The target is the protein component of bacterial ribonuclease P: MLPRSHRLNKKQDIEKVFRFGRSVYVGNLGLRLAPNKLPVSRFTVVVSLKVSKKAVERNRLKRRLREILRQEIMPAVKNGIDGLILTQKPLLELSFDELKQQTITLFKKARLI

The starting binder is a 122-residue nanobody: QVQLQESGGGLVQAGGSLRLSCAASGTIDSNSTTGWYRQAPGKERELVAGITRGGITEYADSVKGRFTISRDNAKNTVYLQMNSLKPEDTAVYYCAVLNFRYGGDIELDEYWGQGTQVTVSS

Predicted starting complex, target first:
């Protein structure tokens, strides 16, 4: 679970990033990001019905990605960025370690770590 | 479903101008945003300019003051006026319509055009 100050959770803030942010992809994992005016970076994980119609599966993927963000990304991430973590159905089949490595690769590709 | 048709690309000398058009067919959500993105060889696709249905605009820093995005809602068309073109503006330019819905889970829809080449010679 991300600390409260690092959660991108307001509708208008999420919408701004989606509409005007730039995107980086590694396989079935994406990051859409835009500058914010805060001393910290904030993230939200998006797992839509297109990924799975089963809430249990969507919540598991969200939990796994949030834990990876907390453990591997937040300690090193560039500040001042709002980001959406974008997901596709094949991510449901990855092990935790595979998902972790793709997430790290994604953030390096985005030049945020 | 939304279908996008880009036009207006081409070859132009540095300092010249081009006007890109993105004509949309189908029903466009009132909360949608239309944007122009570009991708140069060996680089990632990046936002150039975006415009909401209500006319709110945003520009990449590299194009501010040179490019102007506008829309004609009656024609479902978005334009990108590109002035003072530089060789680094050379890229494939893509039009996109992005729909956002916020509820229980977040729903994101993206529609992309096929792209139009812009080449700026020195």
């Amino acid at each position: 679970m991300l600390p409260r100050s690092h959660r991108l959770n307001k509708k208008q803030d999420i919408e701004k990033v989606f509409r005007f942010g730039r995107s980086v992809y590694v396989g079935n994992l994406g990051l859409r990001l835009a500058p914010n005016k805060l001393p910290v970076s904030r993230f939200t994980v998006v797992v839509s019905l297109k990924v799975s119609k089963k809430a249990v599966e969507r919540n598991r993927l969200k939990r796994r990605l949030r834990e990876i963000l907390r453990q591997e990304i937040m300690p090193a991430v560039k500040n001042g960025i709002d980001g959406l973590i974008l997901t596709q159905k094949p991510l449901l089949e990855l092990s935790f370690d595979e998902l972790k490595q793709q997430t790290i690769t994604l953030f390096k590709k985005a030049r945020l770590i | 479903q939304v279908q996008l048709q880009e036009s207006g690309g081409g070859l132009v000398q540095a300092g010249g101008s081009l006007r890109l058009s993105c004509a949309a067919s189908g029903t466009i959500d009132s909360n949608s945003t239309t944007g122009w993105y570009r991708q140069a060889p060996g680089k990632e696709r990046e936002l150039v300019a975006g415009i909401t249905r209500g006319g709110i605009t945003e520009y990449a820093d590299s194009v501010k003051g040179r490019f102007t995005i506008s829309r004609d809602n009656a024609k479902n068309t978005v334009y990108l006026q590109m002035n003072s073109l530089k060789p680094e503006d050379t890229a494939v330019y893509y039009c996109a319509v992005l729909n956002f819905r916020y509820g229980g889970d977040i729903e994101l829809d993206e529609y992309w055009g096929q792209g139009t080449q812009v080449t700026v010679s020195s």

Numbering runs sequentially along each chain, not by an antibody scheme. The site combines a helical stretch of the target, bearing Lys11, Ile14, Glu15, Phe18, Arg19 and Phe20, with strand residues such as Arg32 and Val46, a loop through Lys50, and nearby Arg58 and Lys62. It is basic, with exposed hydrophobic side chains among the charges. The nanobody approaches mainly through CDR3, while its framework residues Glu44 and Leu47 meet target Arg22 and Phe20. Every structure and outcome here is a model's prediction, not a laboratory measurement.

## Step 1: E58D/L98G

The binder's Glu58, in CDR2, has no steady contact, while Leu98, in CDR3, rests on target Phe18. Binding-wise, the variant is predicted to be severely impaired, and no reliable pose emerges. Glycine removes a hydrophobic contact and loosens the backbone, making it the likelier culprit, though the mutations are not separated.

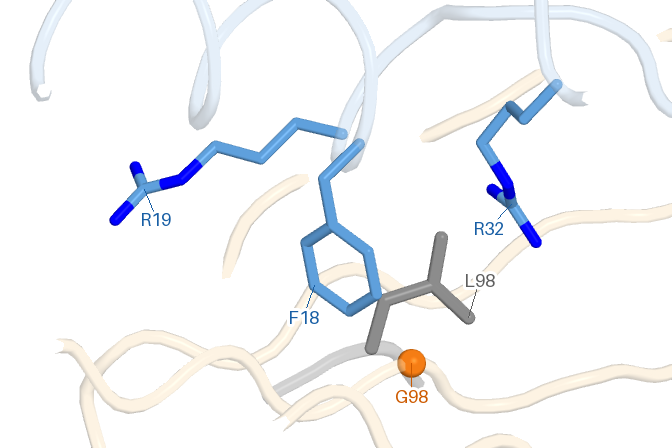
L98G near target Phe18, Arg19 and Arg32, with the old side chain gray, the new one orange and target residues blue. Dashes in these pictures mark polar contacts in a single prediction; only those that persist from model to model count as bonds in the text.

## Step 2: E110L

The binder's Glu110, in CDR3, lies against target Phe18 and forms a salt bridge with Arg32. Relative to the best design so far, still the starting one, predicted binding deteriorates sharply. The model cannot place the variant with confidence. Leucine could supply packing but cannot pair with arginine, so the charge probably matters.

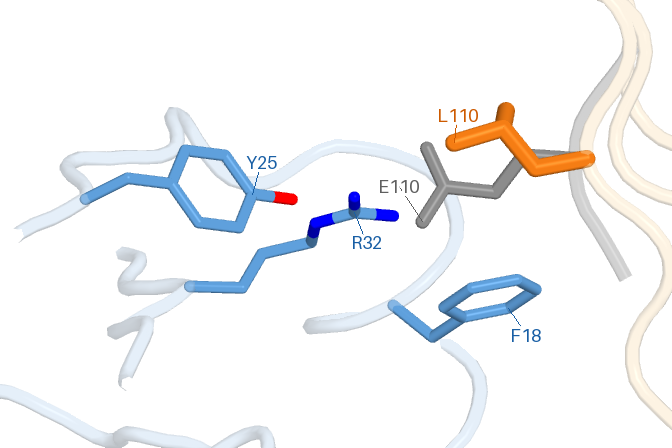
E110L, laid onto the earlier pose, with target Phe18, Tyr25 and Arg32.

## Step 3: D29S/E58Y/N99R

The binder's Asp29 (CDR1) and Glu58 make no lasting contacts, and Asn99 (CDR3) only grazes target Phe18. Under these mutations, predicted affinity moves downward. Tyr58 gains packing on target Phe20, Ser29 stays uninvolved and Arg99 still just brushes Phe18. The contacts do not explain the loss, although all three changes make the binder more positive, which may suit a basic target poorly.

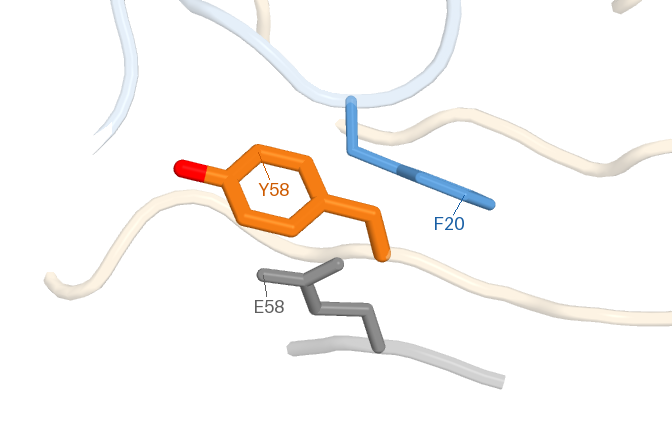
E58Y beside target Phe20.

## Step 4: T33Y/L98Y/E110D

The binder's Thr33, in CDR1, hydrogen-bonds to target Arg19; Leu98 and Glu110 both touch Phe18, and Glu110 also pairs with Arg32. In comparison to the best design so far, this binder shows a large predicted loss of affinity, with no dependable pose. The tyrosines may crowd the interface, or the shorter aspartate may fall short of Arg32.

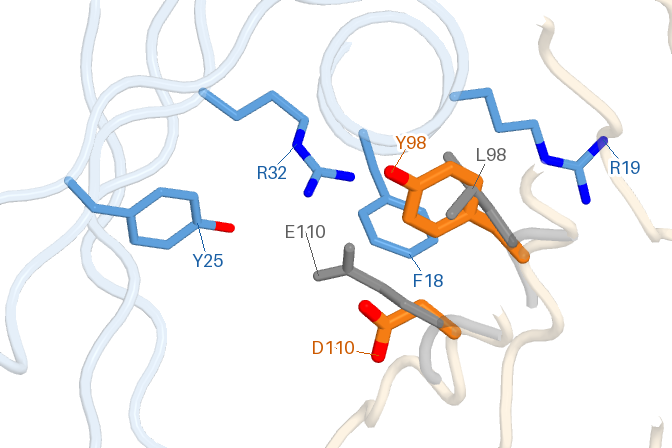
E110D and L98Y, laid onto the earlier pose, with target Phe18, Arg19, Tyr25 and Arg32.

## Step 5: T33S/N99Y

Here the binder changes at Thr33, hydrogen-bonded to target Arg19, and at Asn99, on the fringe of Phe18. Versus the best design so far, T33S/N99Y is predicted to bind better, and both mutations carry forward.

Neither new side chain makes much contact. Instead, the binder's framework Tyr37 gains a hydrogen bond to the backbone of target Arg19, while its Ile106 leaves target Ile14. The benefit may come from a subtle reseating, which cannot be assigned to either mutation.

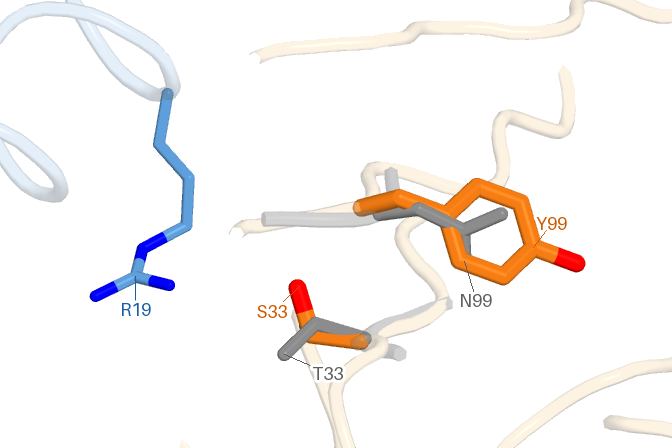
T33S and N99Y near target Arg19, with the old binder laid onto the new pose.

## Step 6: E107D/D109Y

In the binder's CDR3, Glu107 lies on target Ser48 and hydrogen-bonds to the Leu49 backbone, while Asp109 pairs with Lys50. Binding-wise, the variant is predicted to be badly impaired. Both replacements only skim the target, and the binder's Glu58 and Leu98 lose contacts they had acquired with target Arg19. Shortening one acid and removing the other probably releases the hold on the target loop.

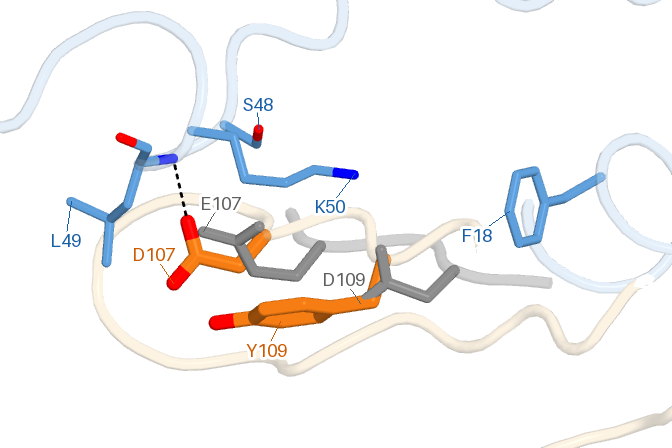
E107D and D109Y with target Phe18, Ser48, Leu49 and Lys50.

## Step 7: L98R/Y102L/L108V

All three positions are in CDR3. Leu98 contacts target Phe18 and Arg19; Tyr102 lies on Lys11 and Glu15, hydrogen-bonding to the latter; Leu108 touches Ile14, Phe18 and Val46. Relative to the best design so far, predicted binding deteriorates steeply, and no convincing pose remains. A positive charge beside target Arg19, a lost hydroxyl and a shorter hydrophobe could each contribute.

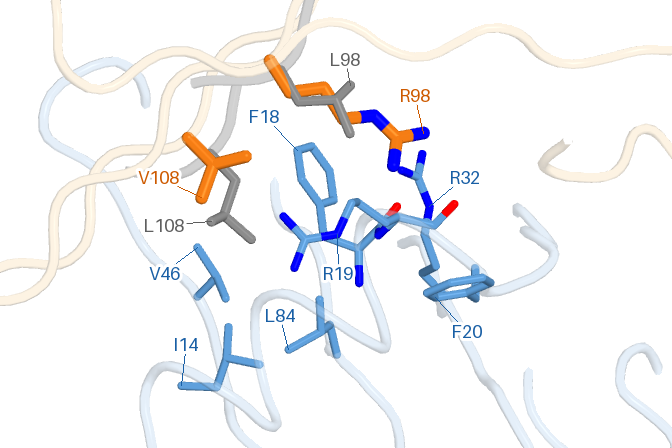
L98R and L108V, laid onto the earlier pose, with target Ile14, Phe18, Arg19 and Val46.

## Step 8: L108Y

The binder's Leu108 sits against the hydrophobic patch of target Ile14, Phe18 and Val46. Under L108Y, computed affinity moves downward. Tyrosine keeps Phe18 and reaches Leu86, but gives up Ile14 and Val46. Elsewhere, binder Ser33 settles against target Arg19, but Glu58 loses its salt bridge there and Glu110 comes off Phe18. The ring seems to fit less well than leucine and to disturb other contacts.

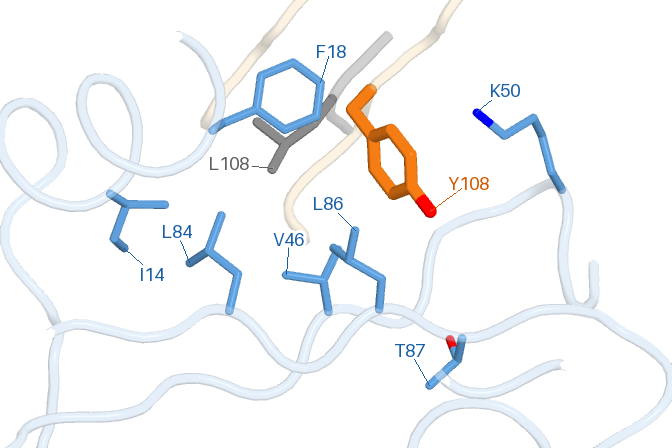
L108Y among target Ile14, Phe18, Val46 and Leu86.

## Step 9: D105W/E107W/D109Y

The binder's Asp105, in CDR3, pairs with target Arg58 and Lys62, Glu107 holds the Leu49 backbone, and Asp109 pairs with Lys50. Compared with the best design so far, this binder shows a heavy predicted loss of affinity and cannot be placed reliably. Exchanging three acids for bulky aromatics probably sacrifices both charge complementarity and fit.

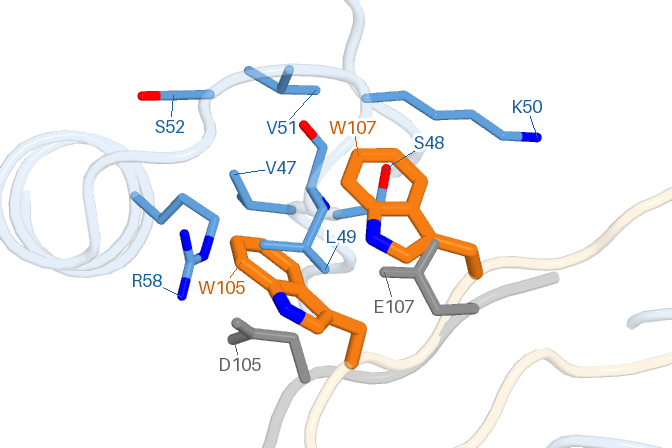
D105W and E107W, laid onto the earlier pose, with target Ser48, Leu49, Lys50 and Arg58.

## Step 10: E107W

This mutation alone replaces the binder glutamate that touches target Ser48 and the Leu49 backbone. Versus the best design so far, E107W is predicted to bind worse. Tryptophan lies on both residues, but the hydrogen bond disappears, as does the bridge from binder Asp105 to target Arg58. Added packing, including Ile106's return to target Ile14, apparently does not repay those polar contacts.

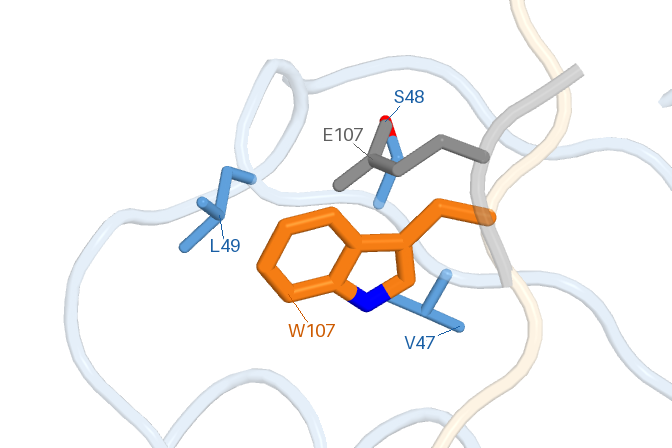
E107W against target Val47, Ser48 and Leu49.

## Step 11: T52I

The binder's Thr52, in CDR2, has no consistent contact with the target. Binding-wise, the T52I variant is predicted to be improved, and it becomes the best design so far.

Isoleucine packs against target Arg19. An arginine's aliphatic stem offers a useful nonpolar surface, and isoleucine, β-branched like threonine but longer, plausibly reaches it with little rearrangement. The gain comes even though binder Arg53 now sits close to the like charge of target Lys11.

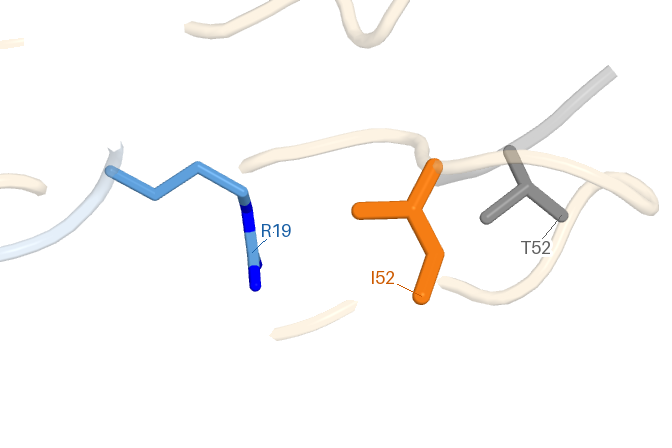
T52I beside target Arg19.

## Step 12: E110W

The binder's Glu110 still bridges to target Arg32 and rests on Phe18. Relative to the best design so far, predicted binding deteriorates greatly. Tryptophan contacts target Phe18, Arg32 and Leu86, and its backbone hydrogen-bonds to Lys50, but the pose shifts. The salt bridge goes, binder Phe100 leaves target Phe18, and Tyr37 loses its backbone bond to Arg19. As with leucine, hydrophobic surface seems a poor substitute for this acid.

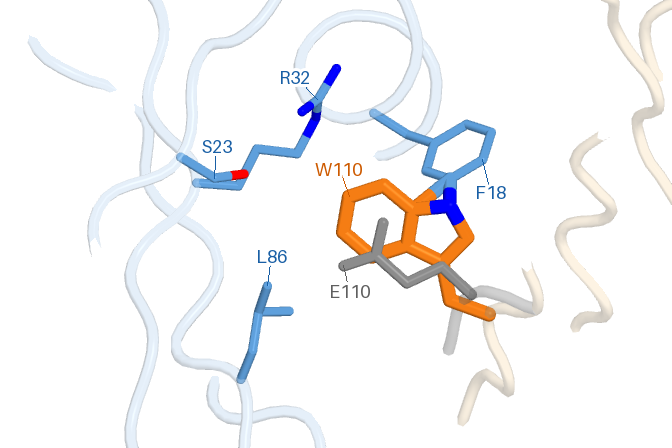
E110W with target Phe18, Arg32 and Leu86, the old binder laid onto the new pose.

## Step 13: E58I/D109S

The binder's Glu58 now pairs with target Arg19 and touches Phe20, while Asp109 pairs with Lys50. Under E58I/D109S, predicted affinity moves far downward. Ile58 keeps the Phe20 contact, Ser109 hydrogen-bonds to Lys50, and binder Ser33 gains a hydrogen bond to Arg19. Neutral contacts seem unable to replace the salt bridges, though we cannot tell which loss costs more.

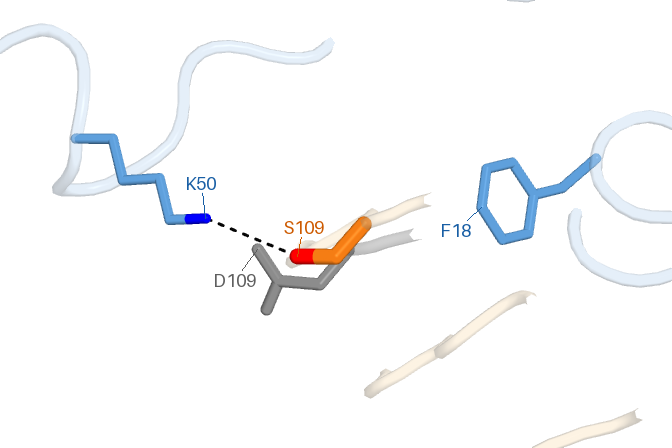
D109S with target Phe18 and Lys50.

## Step 14: E58W/E107N/D109M

The binder's Glu58 engages target Arg19 and Phe20, Glu107 engages Ser48 and Leu49, and Asp109 engages Lys50. In comparison to the best design so far, this binder shows a major predicted loss of affinity, without a trustworthy pose. Removing so much negative charge opposite a basic surface is a plausible cause, and the tryptophan's bulk may add to it.

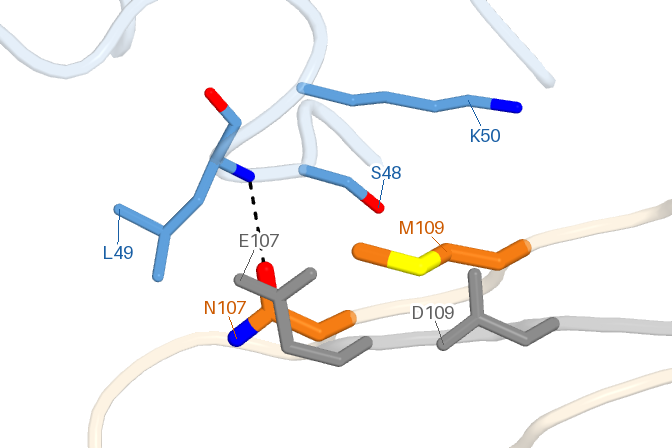
E107N and D109M with target Ser48, Leu49 and Lys50.

## Step 15: S33A/E58D/D105L

The binder's Ser33 only brushes target Arg19, Glu58 bridges to it and touches Phe20, and Asp105 pairs with Arg58 and Lys62. Versus the best design so far, the triple mutant is predicted to bind better, and all three mutations are kept.

Ala33 remains peripheral, and Asp58 preserves the Arg19 bridge while releasing Phe20. Leu105 trades its predecessor's salt bridges for packing on target Leu49 and Arg58, and binder Tyr102 picks up target Lys10. That trade may be favorable, but no mutation can be credited alone. Acceptance of Asp58 here strengthens the suspicion against glycine in step 1.

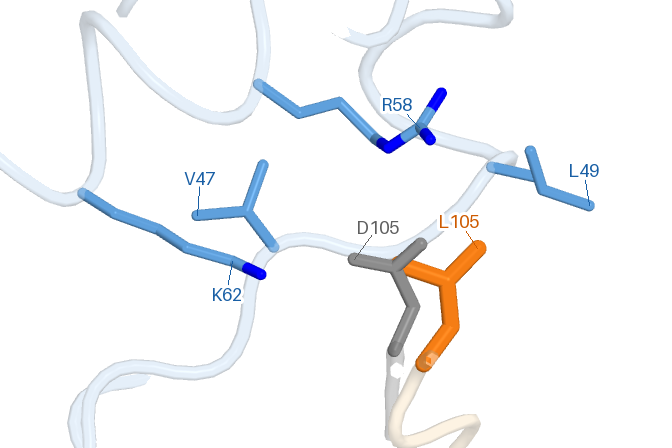
D105L among target Val47, Leu49, Arg58 and Lys62.

## Step 16: D58E/L105D/L108Y

The binder's Asp58 pairs with target Arg19, and Leu105 lies on Leu49 and Arg58. Leu108 contacts Phe18 and Val46, with its backbone hydrogen-bonded to Lys50. Binding-wise, the variant is predicted to be impaired. Asp105 regains its salt bridges, but the pose shifts: Tyr108 lacks the Val46 contact, Glu58 touches Phe20 without bridging to Arg19, and binder Glu44 loses target Arg22. Given step 8, the tyrosine is a reasonable suspect.

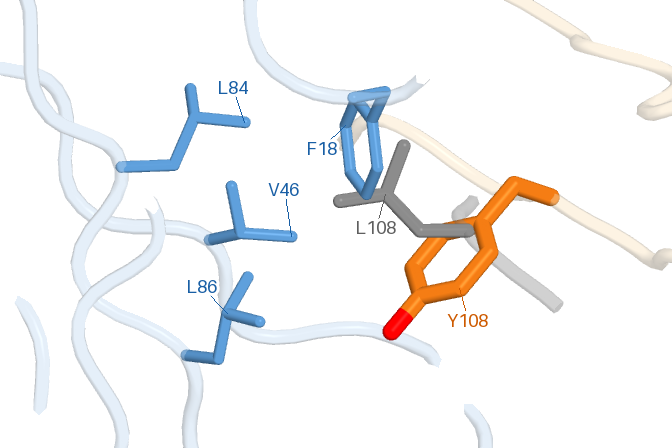
L108Y with target Phe18, Val46, Leu84 and Leu86.

## Step 17: D58W

The binder's Asp58 makes a salt bridge with target Arg19. Relative to the best design so far, predicted binding deteriorates drastically, and the model finds no settled pose. This single mutation suggests that a large neutral ring cannot stand in for the small acid, whether through lost charge, crowding or both.

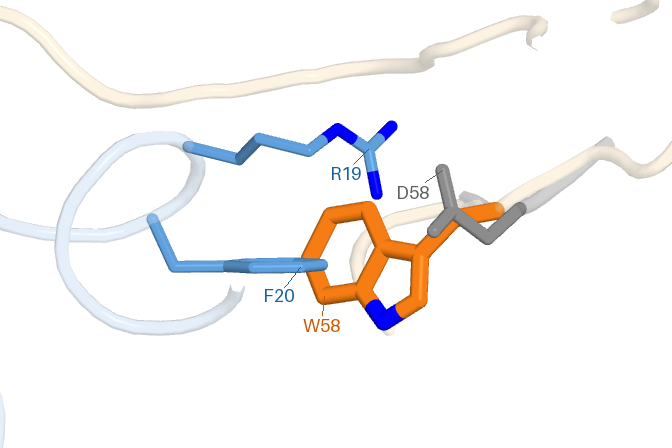
D58W, laid onto the earlier pose, with target Arg19 and Phe20.

## Step 18: D58E/L108Y

The binder's Asp58 pairs with target Arg19, while Leu108 covers Phe18 and Val46. Under D58E/L108Y, predicted affinity moves sharply downward. Tyr108 keeps both partners, adds target Val47 and Ser48, and makes backbone hydrogen bonds to Val47 and Leu49. Yet the pose shifts, and the bridges to target Arg19 and Arg22 are lost, so local gains seem to come at the wider interface's expense. Step 16 differs only in having Asp105 and suffers less, suggesting that leucine's value there depends on context.

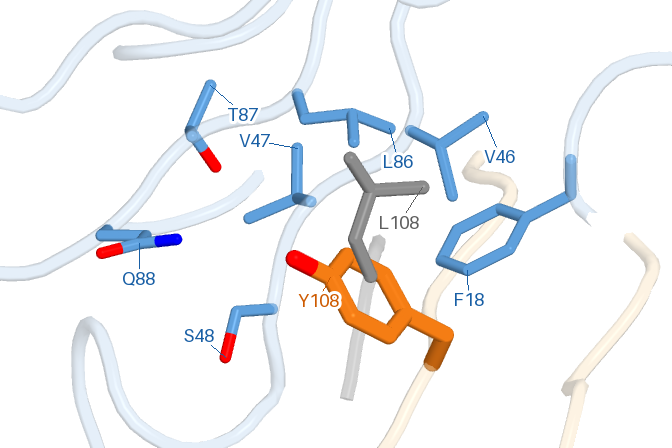
L108Y with target Phe18, Val46, Val47 and Ser48, the old binder laid onto the new pose.

## Step 19: L98H/L108Y

Both binder leucines touch target Phe18, with Leu98 also meeting Arg19 and Leu108 meeting Val46. Compared with the best design so far, this binder shows a severe predicted loss of affinity and has no credible pose. More polar, rigid rings probably fit around Phe18 less well than the leucines do.

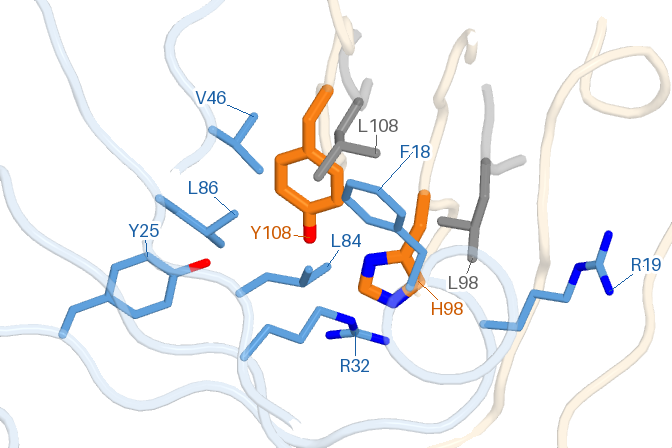
L108Y and L98H with target Phe18, Arg19, Arg32 and Val46.

## What the target wants

The best design overall comes from step 15 and carries T33A/T52I/E58D/N99Y/D105L: QVQLQESGGGLVQAGGSLRLSCAASGTIDSNSATGWYRQAPGKERELVAGIIRGGITDYADSVKGRFTISRDNAKNTVYLQMNSLKPEDTAVYYCAVLYFRYGGLIELDEYWGQGTQVTVSS

Its interface is modelled with confidence, and it is predicted to bind far better than the starting nanobody.

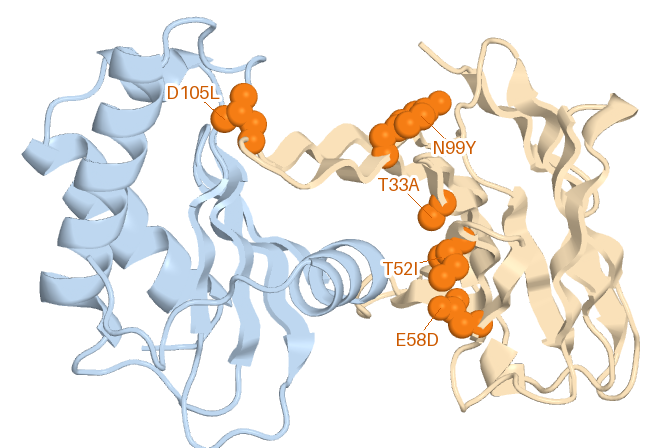
The whole final complex, with the target pale blue, the binder pale orange and side chains that differ from the start as orange spheres.

The predictions favor a hydrophobic center on target Phe18, made by binder Leu98, Phe100 and Leu108. Phe100 is never varied, and Leu98 changes only alongside other mutations, always unfavorably; at 108, leucine outperforms tyrosine in a direct comparison. Target Arg19 is well served by isoleucine at binder position 52, an acid at 58 and the backbone hydrogen bond from Tyr37.

Around this center, the predictions favor acids: binder Glu110 for target Arg32, Glu107 for the Leu49 backbone and, on evidence from combined mutations only, Asp109 for Lys50. Position 105 is an exception, accepting leucine against target Leu49 and Arg58. A small residue at 33 and tyrosine at 99 accompany the gains while making little contact themselves.

The changes to avoid, by these predictions, are stripping several acids at once and placing bulky aromatics at binder positions 58, 107, 108 or 110. Such rings can add local contacts while the interface as a whole loses its charge pairs and fit.